# Design review: a minibinder against a Eubacteriales phosphohydrolase

The target is a phosphohydrolase from Eubacteriales.

Target sequence: MSPLNDPREALRRALQYDAGDPKRIQHLIMVYAFAEMIADGEHLPDAQRRVLLTAAALHDIGIHNAQLHYGSSAGKYQELEGPPVVCQLLADWPKDFVEEVCDLVARHHTYTGVDRLTLRILIEADFLVNAYEEGLSEEAVQAGREKLFTTATGKRLLQMLYAV

Starting binder sequence: MKSAEEELDEAFEQLGKLFERLEKLMEKKEATKDGEEKEKLKEEIKNARKSIEETMRRIVRLGMKILQ

Here is the predicted structure of the unmutated complex.
Amino acid sequence: MSPLNDPREALRRALQYDAGDPKRIQHLIMVYAFAEMIADGEHLPDAQRRVLLTAAALHDIGIHNAQLHYGSSAGKYQELEGPPVVCQLLADWPKDFVEEVCDLVARHHTYTGVDRLTLRILIEADFLVNAYEEGLSEEAVQAGREKLFTTATGKRLLQMLYAV
Amino acid sequence: MKSAEEELDEAFEQLGKLFERLEKLMEKKEATKDGEEKEKLKEEIKNARKSIEETMRRIVRLGMKILQ
Repeated sequence: MSPLNDPREALRRALQYDAGDPKRIQHLIMVYAFAEMIADGEHLPDAQRRVLLTAAALHDIGIHNAQLHYGSSAGKYQELEGPPVVCQLLADWPKDFVEEVCDLVARHHTYTGVDRLTLRILIEADFLVNAYEEGLSEEAVQAGREKLFTTATGKRLLQMLYAV
Repeated sequence: MKSAEEELDEAFEQLGKLFERLEKLMEKKEATKDGEEKEKLKEEIKNARKSIEETMRRIVRLGMKILQ
């Protein structure tokens, strides 16, 4: 269909934006991969799948501006700085689609009040990658599982990666 | 010739298949009581995890290649 709502185009733009930051590139592409696996395992409808994967590609896009403007990349600053960059990068995309993506990006570190499956999957995919990157203990992984995971697919992936 | 984007699609698909294989191996190992078969399954699980890591690294390299 339209390439403008193609999550792979969003991924391409995110990779270009983060050029020169290989750690950010590694993180975002792996979150995208896990989000896709969870979405497919949960049989997410195509419209929601496109929003989710676009948000996965762009979820950390605010981290550089958060660091620059606040001296911190803490989640609340990333959530503030992400949406303006999403709007910049997807300026040629449908506004209502971009607003849905921005909503996910603005809330991906907000673990209470999770009211939609797309946000849940994004949080789960992000945790899967962060746990691997940080080498979290078995106890920390189990705590994250209990706090953050609700999808059967996400729980299975976590169990397989971390033997929990 | 395959583009980097086509290779990336293939790598994403391969990663998903490897996780499915790993899940089946872990389930089979948990159900297996024969010690020799269990040790064989442990080795297959180790190889599947190694393949997952290699595929993750390939995905990262393909992402970097697309920047070119």

All structures and changes in binding described here come from prediction, not experiment.

## G16A

G16A, in the binder's first helix, gives a large predicted gain over the starting design. Glycine only grazes target M37, whereas alanine rests against it. The added methyl group probably fills a small hydrophobic gap, and alanine's greater helix propensity may also help. This mutant becomes the reference.

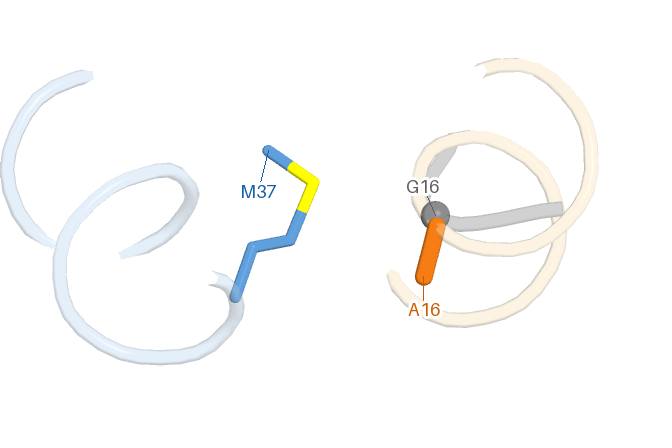
G16A beside target M37, with the old side chain in gray, the new one in orange and target residues in blue. Only one of the repeated predictions is pictured each time, with dashes for its possible hydrogen bonds; a bond that most other predictions lack is treated as absent in the text.

## L8F

L8F, earlier in the same helix, brings a large predicted loss. Leucine lies against target I29, but the mutant cannot be placed reliably on the target, so its contacts are unknown. Both side chains are hydrophobic, which suggests that the ring's size or rigidity is the problem. L8 stays.

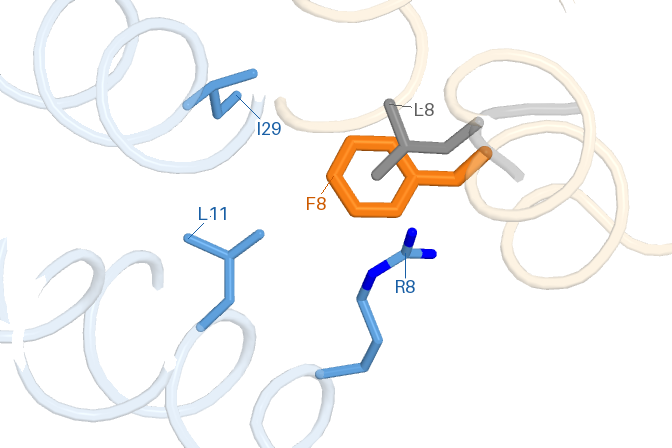
L8F with target R8, L11 and I29.

## E5R

The predicted loss from E5R, near the binder's N-terminus, is large. In the reference, glutamate forms a salt bridge with target R12, while the mutant has no dependable bound structure. Reversing the charge plausibly turns attraction into repulsion, and the mutation is dropped.

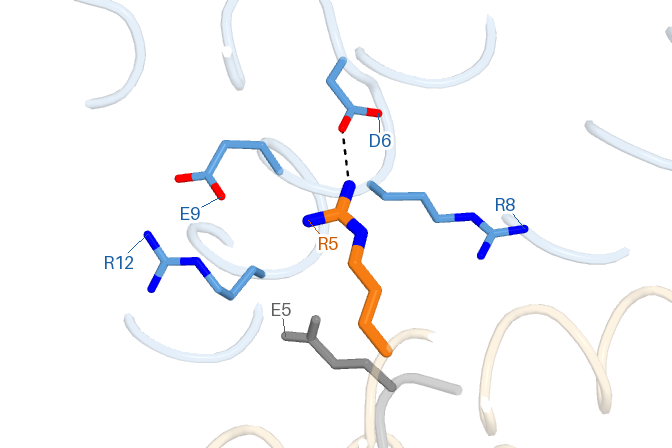
E5R among target D6, R8, E9 and R12.

## F19Y

F19Y, in the first helix, results in a large predicted loss. Phenylalanine sits in a hydrophobic patch formed by target F34, M37, L157, M160 and L161. Where tyrosine would sit is uncertain, but its hydroxyl may be costly to bury among these nonpolar side chains, or may simply lack room. The reference keeps F19.

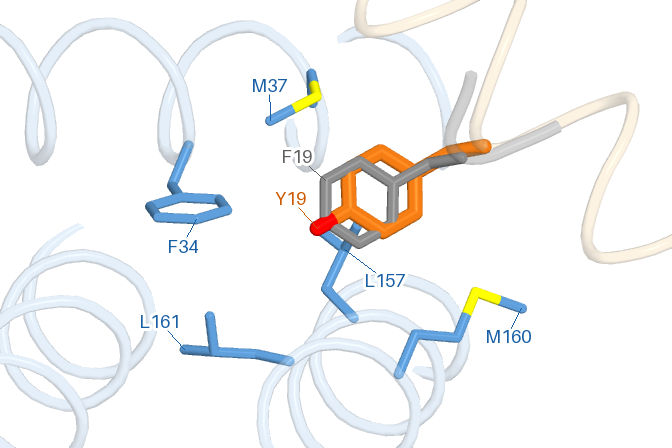
F19Y with target F34, M37, L157, M160 and L161.

## M64Y

In the second helix, M64Y yields a predicted gain. Methionine touches target P22 and I25, and tyrosine keeps those contacts while adding a hydrogen bond to the P22 backbone. The site seems to suit a ring that can cover nonpolar surface and bring a hydroxyl within reach of the main chain. The reference now carries G16A+M64Y.

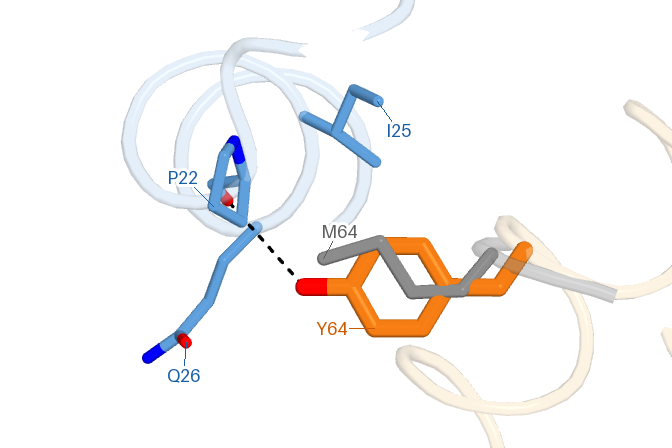
M64Y near target P22, I25 and Q26.

## L22V

A predicted loss follows from L22V in the first helix. Leucine and valine both contact target M160, so the contacts alone do not explain the difference. Valine is shorter and less favorable in a helix, and either property could contribute. L22 is retained.

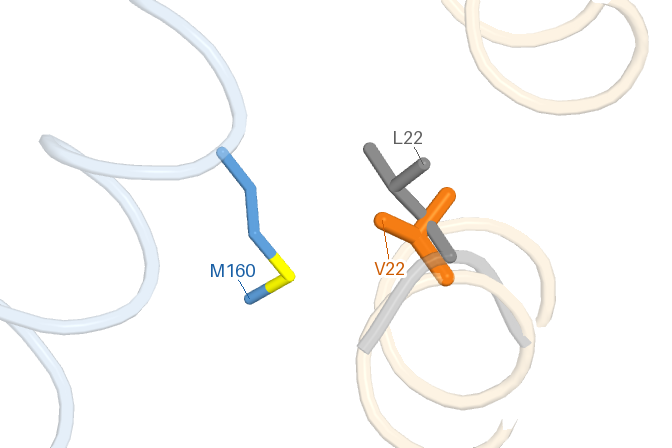
L22V next to target M160.

## E5R on the G16A+M64Y reference

Repeated on the updated reference, E5R again produces a large predicted loss. It removes the glutamate that pairs with target R12, and the modelled complex is once more unreliable. The binder's Y64 evidently does not offset the charge reversal, and the reference is unchanged.

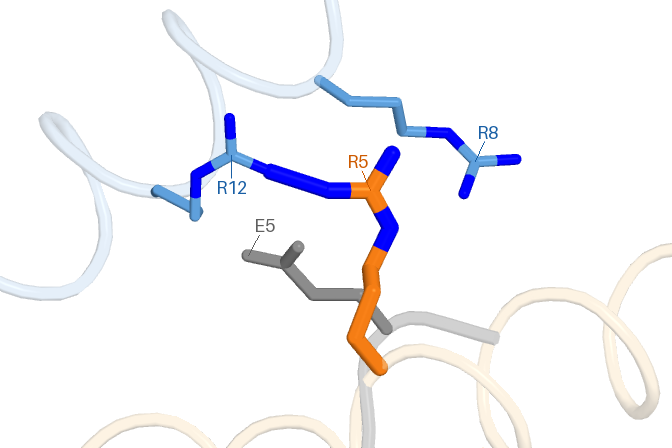
E5R with target R8 and R12.

## E5N

E5N leads to a predicted loss, though a smaller one than E5R. The salt bridge to target R12 disappears, and asparagine only brushes target R8. Elsewhere, binder M56 picks up a contact with target Y132. The order of glutamate, then asparagine, then arginine fits a preference for negative charge beside these target arginines. E5 stays.

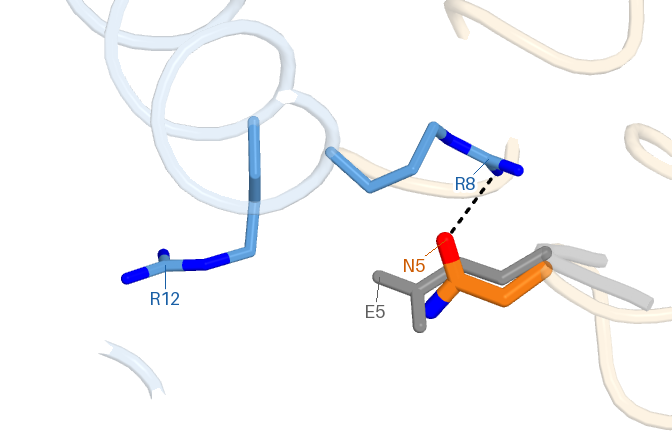
E5N alongside target R8 and R12.

## Y64L

With Y64L, the binder shows a predicted loss. Leucine still meets target P22 and I25 but cannot make tyrosine's hydrogen bond to the P22 backbone. Methionine and leucine both trail tyrosine here, which points to the hydroxyl, the aromatic ring or both, since no mutant separates them. Y64 is kept.

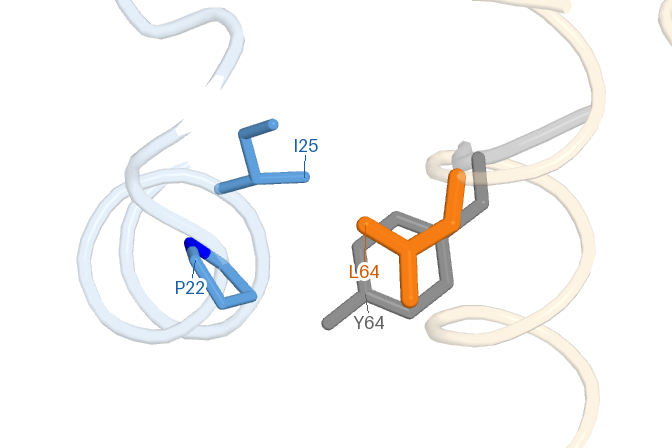
Y64L with target P22 and I25.

## L15V

L15V, midway along the first helix, causes a large predicted loss. The binder's leucine leans on target M37, and no trustworthy arrangement emerges for the valine mutant. A shorter, beta-branched side chain may fall short of the methionine or unsettle the helix. The mutation is not carried forward.

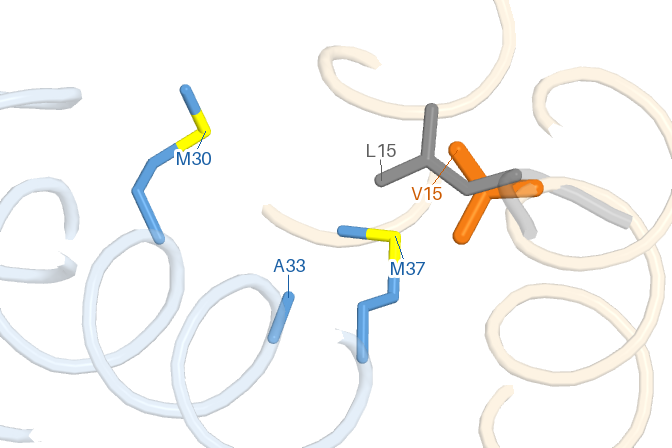
L15V near target M30, A33 and M37.

## F19A

F19A comes out as a large predicted loss. It removes the ring that lies among target F34, M37, L157, M160 and L161, and the binder's placement becomes uncertain. Alanine probably leaves this patch unfilled. Taken with F19Y, the result suggests a need for bulk without a polar tip, and F19 remains.

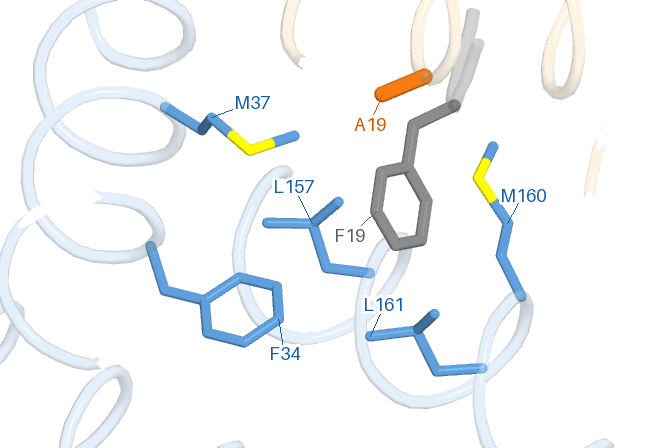
F19A amid target F34, M37, L157, M160 and L161.

## A16M

For A16M, the outcome is a large predicted loss. Alanine fits against target M37, whereas the methionine mutant's model is too uncertain to interpret. Since alanine also outperforms glycine, the likely explanation is a space that accepts a methyl group but not a long side chain. The reference keeps A16.

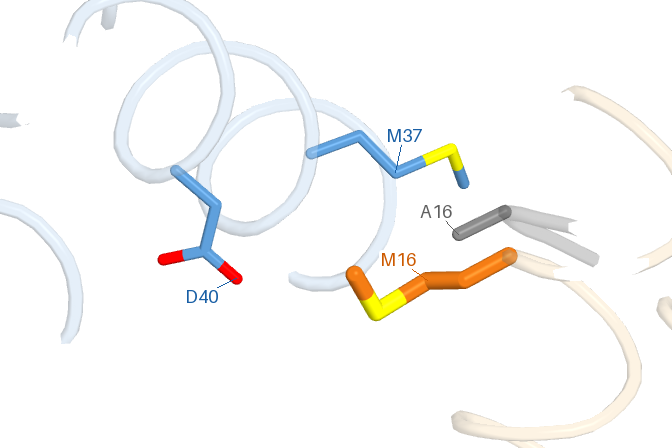
A16M with target M37 and D40.

## F12Y

F12Y, in the first helix, leaves predicted binding about the same. Phenylalanine contacts target Y32 and A33 in the reference. Tyrosine keeps these, touches target R8 and hydrogen bonds to the backbone of target I29, while binder M56 gains a contact with target Y132. The new interactions may only repay the cost of stripping water from the hydroxyl. F12 is retained.

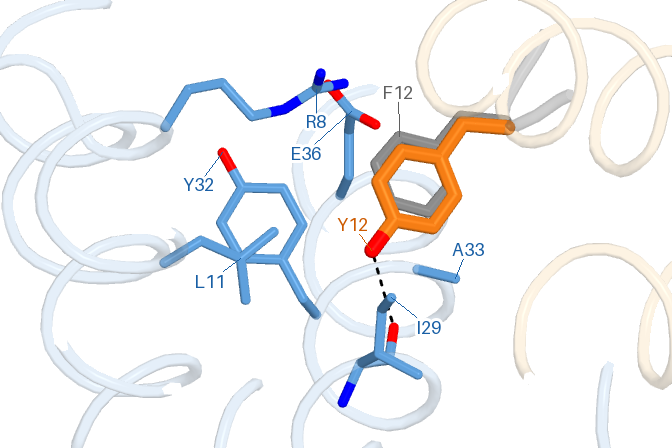
F12Y among target R8, L11, I29, Y32, A33 and E36.

## L67A

At the end of the second helix, L67A delivers a large predicted gain. Leucine contacts target L15 and Q16, while alanine contacts target L15 and A19. That modest shift does not by itself explain so large an effect, though a smaller side chain may let the helix end settle closer to the target. The reference becomes G16A+M64Y+L67A.

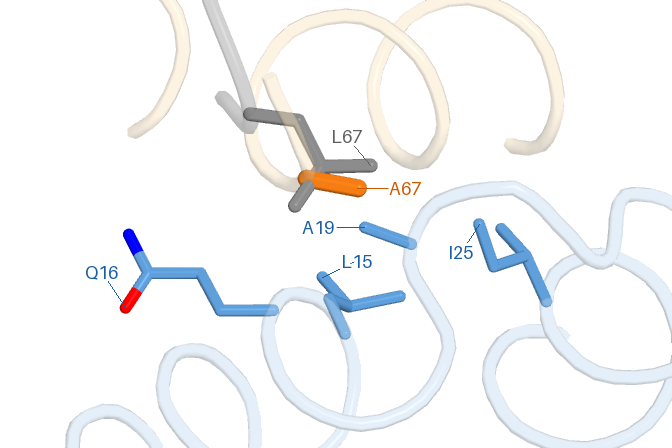
L67A with target L15, Q16, A19 and I25.

## M56Q

Predicted binding is essentially unchanged by M56Q in the second helix. Glutamine lies against target M30 just as methionine does. The side chains are similar in length, so this position may depend more on reach than on strict hydrophobicity. M56 stays in the reference.

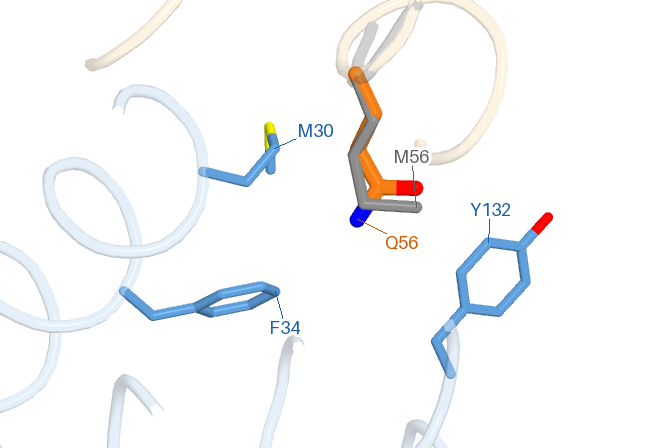
M56Q near target M30, F34 and Y132.

## G63K

G63K, also in the second helix, incurs a large predicted loss. Glycine makes only glancing contact with target L15, I25 and I29, and the lysine mutant has no credible bound position. The helix probably passes too close to this nonpolar surface to admit a long, charged side chain. G63 is kept.

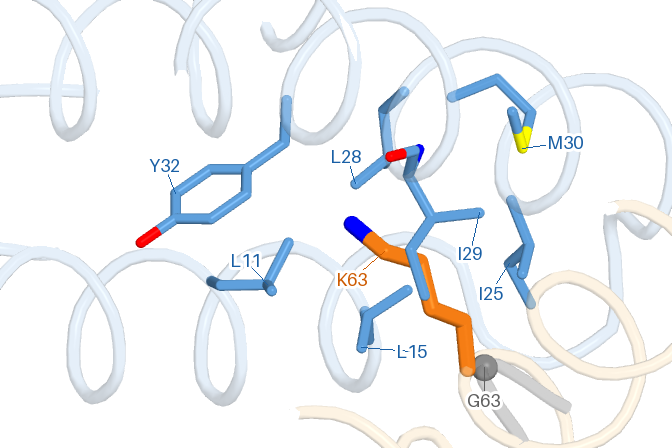
G63K laid onto the reference's pose, with target L11, L15, I25, L28, I29, M30 and Y32.

## G16A+M64Y+L67A

The best design overall is G16A+M64Y+L67A, which has a confidently modelled interface and a large predicted gain over the start.

Final binder sequence: MKSAEEELDEAFEQLAKLFERLEKLMEKKEATKDGEEKEKLKEEIKNARKSIEETMRRIVRLGYKIAQ

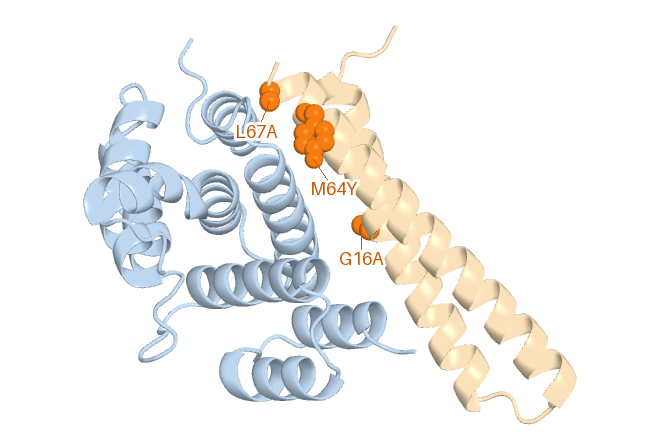
The whole final complex, with the target in pale blue, the binder in pale orange and the side chains changed by G16A+M64Y+L67A as orange spheres.

The predictions favor a mostly hydrophobic binding face with closely matched side-chain sizes. On the first helix, binder F19 covers target F34, M37, L157 and M160, and neither tyrosine nor alanine replaces it. Binder F12 lies on the patch around target I29, Y32 and A33, where tyrosine does about as well. Leucine is favored at binder positions 8, 15 and 22, against target I29, M37 and M160 respectively. On the second helix, binder M56, I59 and V60 gather around target M30, with glutamine tolerated at 56, and binder I66 meets target R12 and L15. Tyrosine is preferred at binder position 64, over target P22 and I25, although its hydrogen bond is absent from the final model and may not be the reason.

Polar contacts border this face. Binder D9 pairs with target R8, binder E23 pairs with target R156, and binder R49 hydrogen bonds to the backbone of target M160, but no mutant tests them. Glutamate is favored at binder position 5, even though the final model no longer shows its salt bridge to target R12.

Where the helices appear to run close to the target, the predictions favor small binder residues: alanine at 16 and 67, and glycine over lysine at 63. They argue against long side chains at those positions, and against arginine or asparagine at 5, phenylalanine at 8, valine at 15 or 22, and trimming or hydroxylating the ring at 19.